A minibinder against a Bacillaceae MBL fold metallo-hydrolase

The binder covers a surface of this MBL fold metallo-hydrolase that is built mostly from loops. A largely hydrophobic loop lies beside a pair of histidines and an aspartate, and strand residues add a methionine and a lysine. All structures and outcomes here are computed, with predicted interface quality standing in for measured affinity.

Target sequence: DLTPIHTPGHSPGHVVYYHEKDRVLIGGDLFMSKKGQLKRPIAMFTANMEEAVESAGIVKELKPKVVSICHGCDVEEPHKQIDKYLAQFSLNYNIF

Starting binder, 87 residues: SRGRALALVDEIIAILLRAMERVSQDMARQLRAWQRANRGRVDQEVVALFQELVEVLEDLADPGDPEVFRLLREARREIRRLRRALQ

The predicted pose of the binder on its target:
């Protein structure tokens, strides 16, 4: 069974799917990835980047074994890097 | 000039679409949609966005497909020209 979770930002209606039994997060366009590291989605293709980065916080709550990523390699144990990701890419608190 | 810069944007998009057709049809669709929504737009942010796409495509491309890397080199050259045209 896949649980849909609304994760707006890349698009207003962006949804990820969580497979609880296998602890797999089907991340779609919530992230990019490179060399095991989470990256923000492609800026040109993202309607609201601040919202997309904040939606990624669900990884802290779900603590999935792996997140699959539409354009990039799978990332294992993404919760281990999510605080760094949010601090690095959140625009709404530290800028200006 | 603005006319030259707009022509360079169109050329860069054409090159990137050719690369995307070999890497991800979904990215190609998204770039075409961006082009439609951003007609006439030419600024330094567009340069940065194109540079990001080149980096993403380079990371996603099959190392055994030299055509993608040839197209990305071509795109980089045109992006440099665009950057100069905007100075």
């Amino acid at each position: 069974d896949l649980t849909p979770i609304h994760t707006p930002g890349h698009s207003p209606g962006h949804v990820v799917y969580y497979h609880e039994k296998d602890r797999v997060l089907i991340g779609g366009d919530l992230f990019m990835s490179k060399k095991g590291q989470l990256k923000r989605p492609i800026a040109m293709f993202t309607a609201n980047m601040e919202e997309a980065v904040e939606s990624a916080g669900i990884v802290k709550e779900l603590k999935p074994k792996v997140v699959s990523i539409c354009h990039g390699c799978d990332v294992e144990e993404p919760h281990k890097q999510i605080d760094k990701y949010l601090a690095q890419f959140s625009l709404n608190y530290n800028i200006f | 000039s603005r006319g030259r810069a707009l022509a360079l944007v169109d050329e860069i998009i054409a090159i990137l679409l050719r690369a995307m057709e070999r890497v991800s049809q979904d990215m190609a669709r998204q770039l075409r949609a961006w082009q439609r929504a951003n007609r006439g737009r030419v600024d330094q942010e567009v340069v940065a966005l194109f540079q990001e796409l080149v980096e993403v495509l380079e990371d996603l491309a099959d190392p055994g497909d030299p055509e993608v890397f040839r197209l990305l080199r071509e795109a980089r050259r045109e992006i440099r020209r665009l950057r100069r045209a905007l100075q």

The binder meets the target mainly through helices 2 and 3. Helix 2 runs past target H10, D29, H71 and F45, while helix 3 follows target I42 to F45 and reaches M32, K34 and H71. Mutations are always in the binder, and each variant is made from, and compared with, the best design so far.

The first variant is E52→P in helix 3, where the glutamate rests against target I42 and hydrogen bonds to the backbone of A43. Following this mutation, predicted binding is essentially unaltered. Proline makes no lasting contact with the target, which suggests that the glutamate's contacts are dispensable here. The starting design is retained.

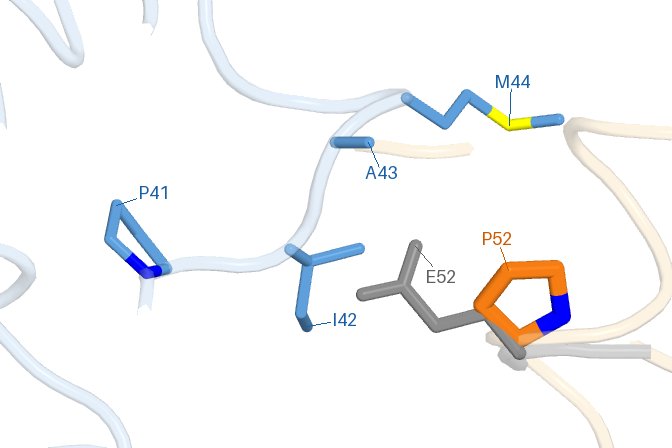
E52→P beside target P41, I42, A43 and M44, with the old side chain in gray, the new one in orange and target residues in blue. Throughout, dashed lines are the polar contacts of just the one model drawn; some don't hold up in repeat predictions, and the text doesn't count them.

Q30→K, in helix 2, replaces a glutamine that hydrogen bonds to target H10 and lies against F45. It seems to enhance predicted affinity. Lysine keeps the F45 contact and forms a salt bridge with target D29, probably because its long chain can run along the ring and still bring a positive charge to the aspartate. K30 is carried forward.

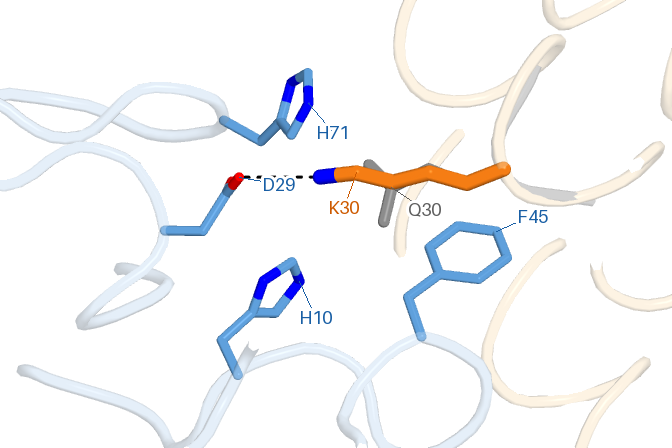
Q30→K with target H10, D29, F45 and H71.

L49→W changes a helix 3 leucine that touches target A43 and M44. Basically, it pushes predicted binding upward. Tryptophan settles against M44 and gains no new partner, so the benefit may come from its broad ring covering the methionine more fully. W49 joins K30 in the best design so far.

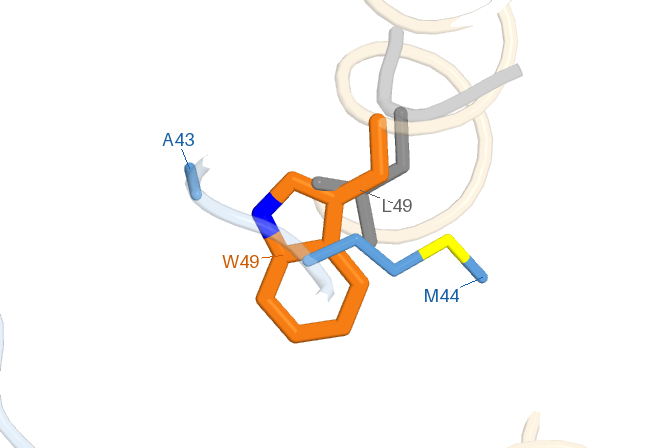
L49→W with target A43 and M44.

D26→Y/E52→D alters both helices. D26 sits against target H71 and near the like charge of D29, while E52 contacts I42 and the A43 backbone. Applied to this binder, the pair yields a much looser binder in the prediction. Tyrosine stays on H71 and hydrogen bonds to D29, but binder K30 loses its salt bridge and M27 loses H71. The shorter D52 hardly reaches the target. Since proline is tolerated at 52, disruption by the bulky tyrosine is the likelier cause, though neither mutation is tested alone. Both are dropped.

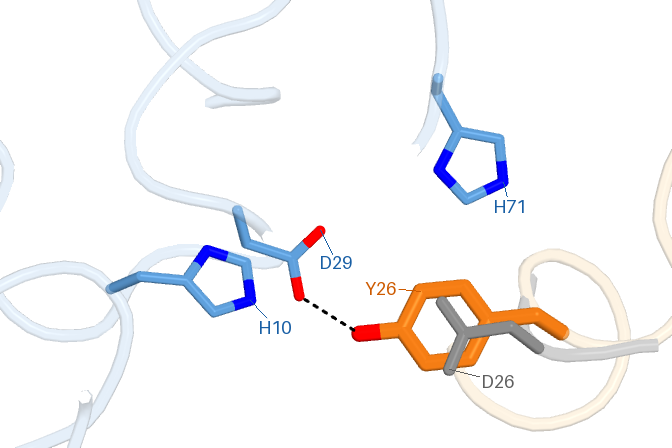
D26→Y with target H10, D29 and H71.

L31→F enlarges a helix 2 residue that lies against target M44 and F45. Against the best design so far, it likely loses on predicted binding. Phenylalanine touches the same two residues, and binder E52 even gains packing on A43, so the contacts do not explain the loss. A rigid ring may simply fit this space less well. Leucine stays.

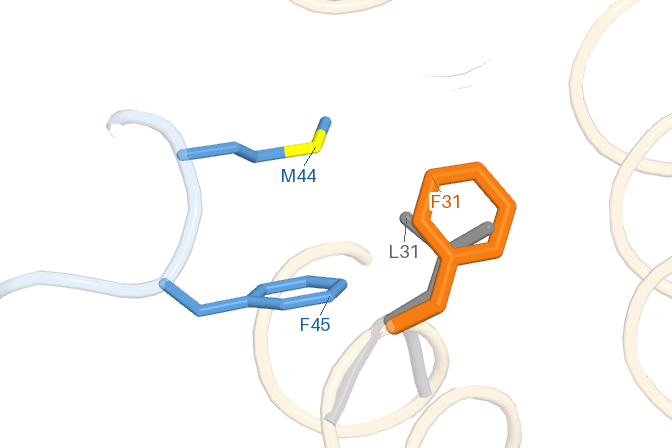
L31→F with target M44 and F45.

M27→L/L53→Y changes two hydrophobic residues: M27 in helix 2 touches target I42, F45 and H71, and L53 in helix 3 touches M44 and F45. For this variant, the interface is predicted to bind far worse. L27 no longer reaches I42, and Y53 gives up M44. A large ring with a polar tip may be hard to bury against this loop, but the comparison cannot separate the two mutations. The pair is set aside.

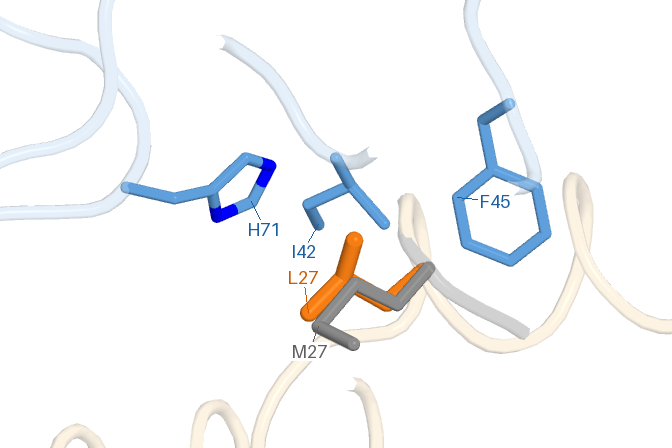
M27→L with target I42, F45 and H71.

W49→F puts a smaller ring in place of the tryptophan on target M44. Following this mutation, computed binding is reduced. Phenylalanine touches I42, M44 and F45, but elsewhere binder M27 loses I42, L31 loses M44, and E52 loses its hydrogen bond to A43. It may draw the loop into a less favorable fit, so that more partners for one residue come at its neighbors' expense. W49 is kept.

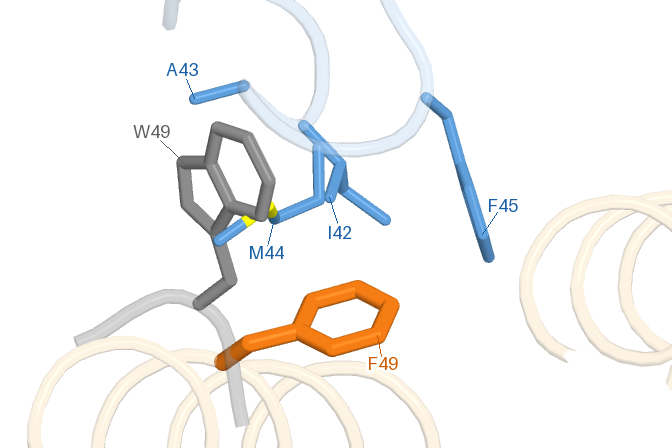
W49→F with target I42, A43, M44 and F45.

M20→R/L53→F replaces a helix 1 methionine that only grazes target F45, along with the leucine on M44 and F45. The combination seems to diminish predicted affinity sharply, and it is discarded. The variant cannot be placed on the target with confidence, so its contacts are unknown. Both variants with a ring at 53 fare badly, suggesting limited room there, although a new charge near F45 could also be responsible.

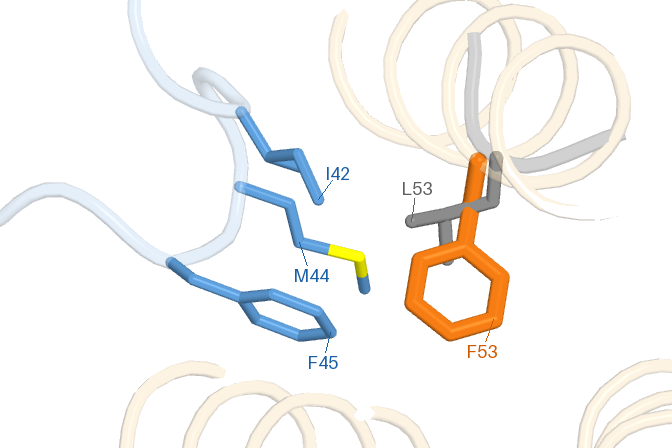
L53→F, with the variant laid onto the earlier design's pose, beside target I42, M44 and F45.

F50→M changes another helix 3 residue that touches target M44. Basically, it moves predicted binding nowhere. Methionine has no steady hold on the target, so the phenylalanine's contact probably adds little, perhaps because binder L31, W49 and L53 already cover M44. F50 remains.

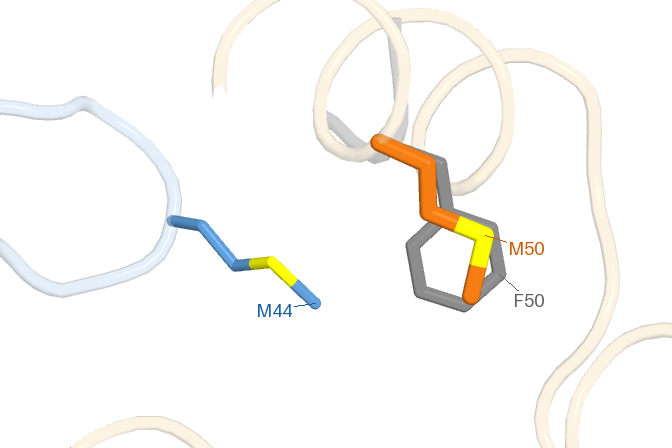
F50→M with target M44.

K30→P removes the lysine that, in the best design so far, pairs with target D29, hydrogen bonds to H10 and lies along F45. Applied to this binder, it yields a looser predicted complex. Proline keeps only F45, and binder M27 loses I42 and H71. Binder D26 also moves away from D29, but any relief from repulsion appears too small to offset the missing polar contacts and possible helix distortion. The lysine is retained.

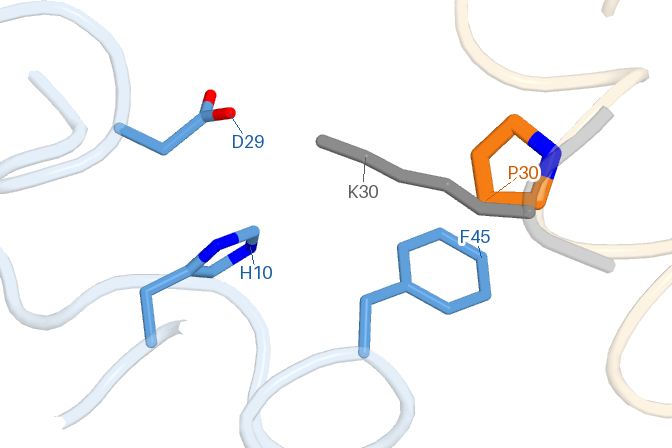
K30→P with target H10, D29 and F45.

F50→V puts a small, branched side chain in place of the ring on target M44. Against the best design so far, it likely ties on predicted binding and is not adopted. Like methionine, valine makes no persistent target contact, supporting the view that position 50 is peripheral.

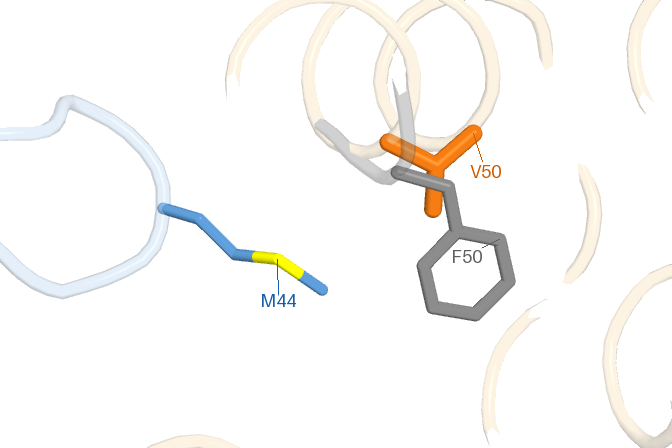
F50→V with target M44.

L60→T replaces the helix 3 leucine that leans on target H71. For this variant, the modelled interface binds worse. Threonine falls out of contact, binder S24 and D26 also lose H71, and M27 loses I42. The leucine probably helps seat this end of the binder around the histidine, which a shorter, more polar residue cannot do. L60 stays.

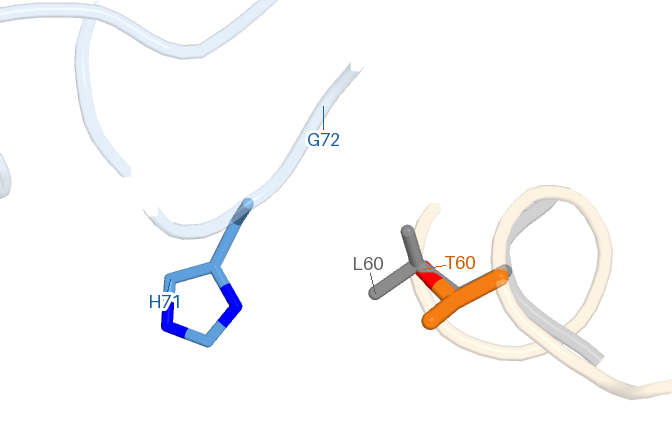
L60→T with target H71 and G72.

K30→N puts a short, neutral amide in place of the lysine contacting target H10, D29 and F45. Following this mutation, predicted binding is reduced. Asparagine keeps only F45, and binder M27 loses I42. Asparagine suits a helix better than proline does, so their shared loss points to the missing charge and reach. It is not kept.

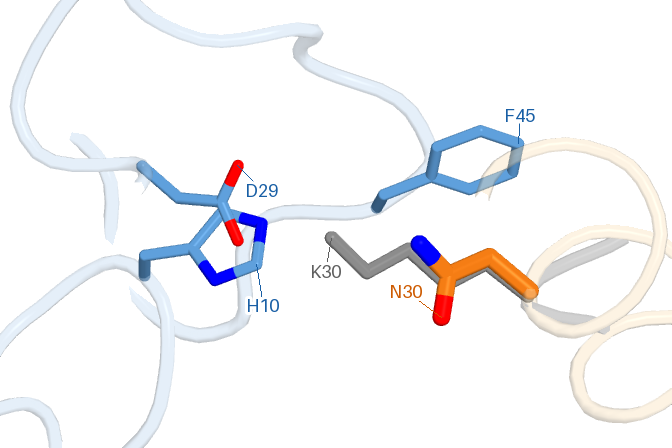
K30→N with target H10, D29 and F45.

K30→W offers the same three target residues a large aromatic side chain. It seems to diminish predicted affinity. Tryptophan spreads across H10, D29, F45 and H71 but cannot form the salt bridge, while binder L31 loses M44 and E52 loses its bond to A43. Bulk appears to be no substitute for charge here, and K30 remains.

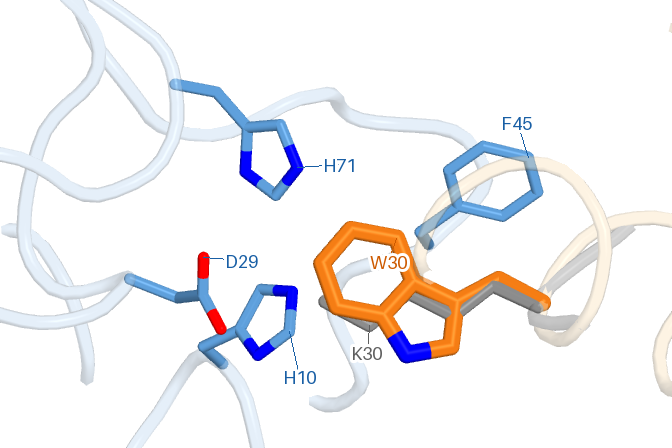
K30→W with target H10, D29, F45 and H71.

M27→L/L31→M swaps two side chains a turn apart in helix 2, where M27 touches target I42, F45 and H71, and L31 touches M44 and F45. Basically, the swap pushes predicted binding upward. L27 gives up I42, M31 keeps both partners, and binder M20 now packs against F45. Flexible methionine may fit position 31 better than leucine or phenylalanine, letting the binder close around F45, but neither mutation can take the credit alone. The result also strengthens the suspicion that Y53 drove the earlier loss with L27. Both mutations are carried forward.

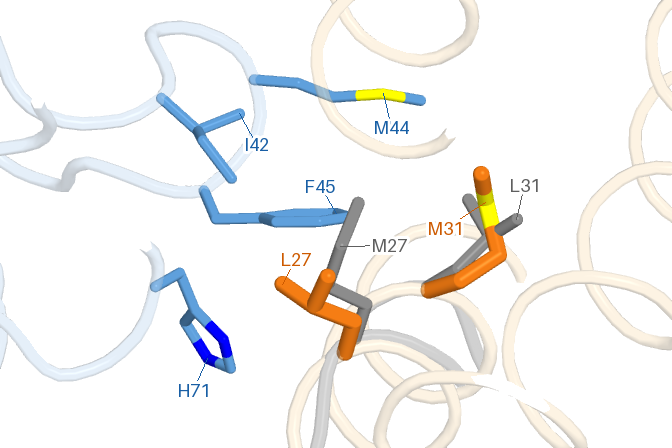
M27→L/L31→M with target I42, M44, F45 and H71.

A14→G changes a helix 1 alanine that has no stable target contact. Applied to this binder, it yields a design predicted to bind about as well as the best design so far. Glycine is likewise out of contact, which probably explains the tie, and alanine is retained.

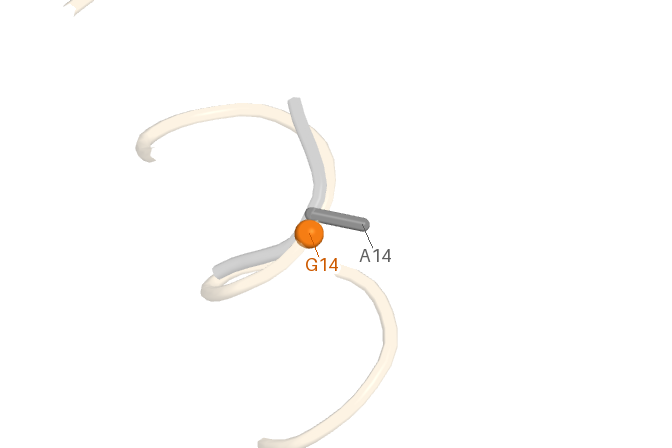
A14→G, with no target residue close enough to be drawn.

The best design overall carries M27→L/Q30→K/L31→M/L49→W. It is predicted to bind far better than the starting design, with a confidently modelled interface.

Final binder: SRGRALALVDEIIAILLRAMERVSQDLARKMRAWQRANRGRVDQEVVAWFQELVEVLEDLADPGDPEVFRLLREARREIRRLRRALQ

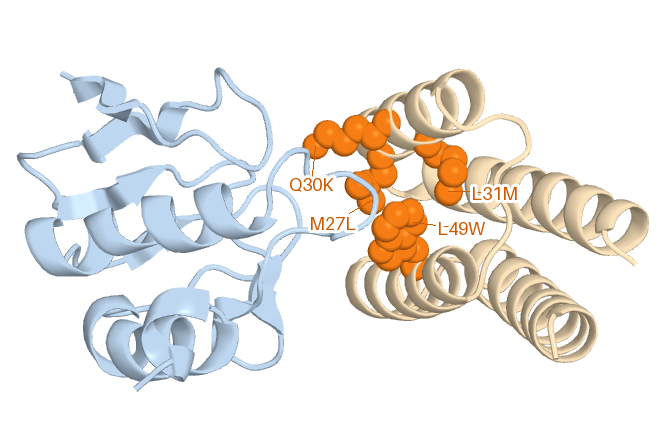
The whole final complex, with the target in pale blue, the binder in pale orange and the side chains that differ from the start as orange spheres.

On this target, the predictions favor close hydrophobic packing around M44 and F45, flanked by a positive charge for D29 and cover for H71. In the binder, that means lysine at 30, tryptophan at 49, leucine at 27 together with methionine at 31, and leucine at 53 and 60. Binder W34 on target M44, V56 on M32 and I42, and the salt bridge from D59 to K34 appear in both the starting and final interfaces, but their importance is untested. Positions 14 and 50 tolerate the changes tried, and 52 tolerates proline.

The predictions disfavor neutral residues at 30, phenylalanine at 31 or 49, and a short polar residue at 60. Rings at 26 and 53 also look risky, though that evidence comes only from double mutations. Touching more target residues is a poor guide here: the favored side chains are those that fit while preserving the surrounding packing and the salt bridge to target D29.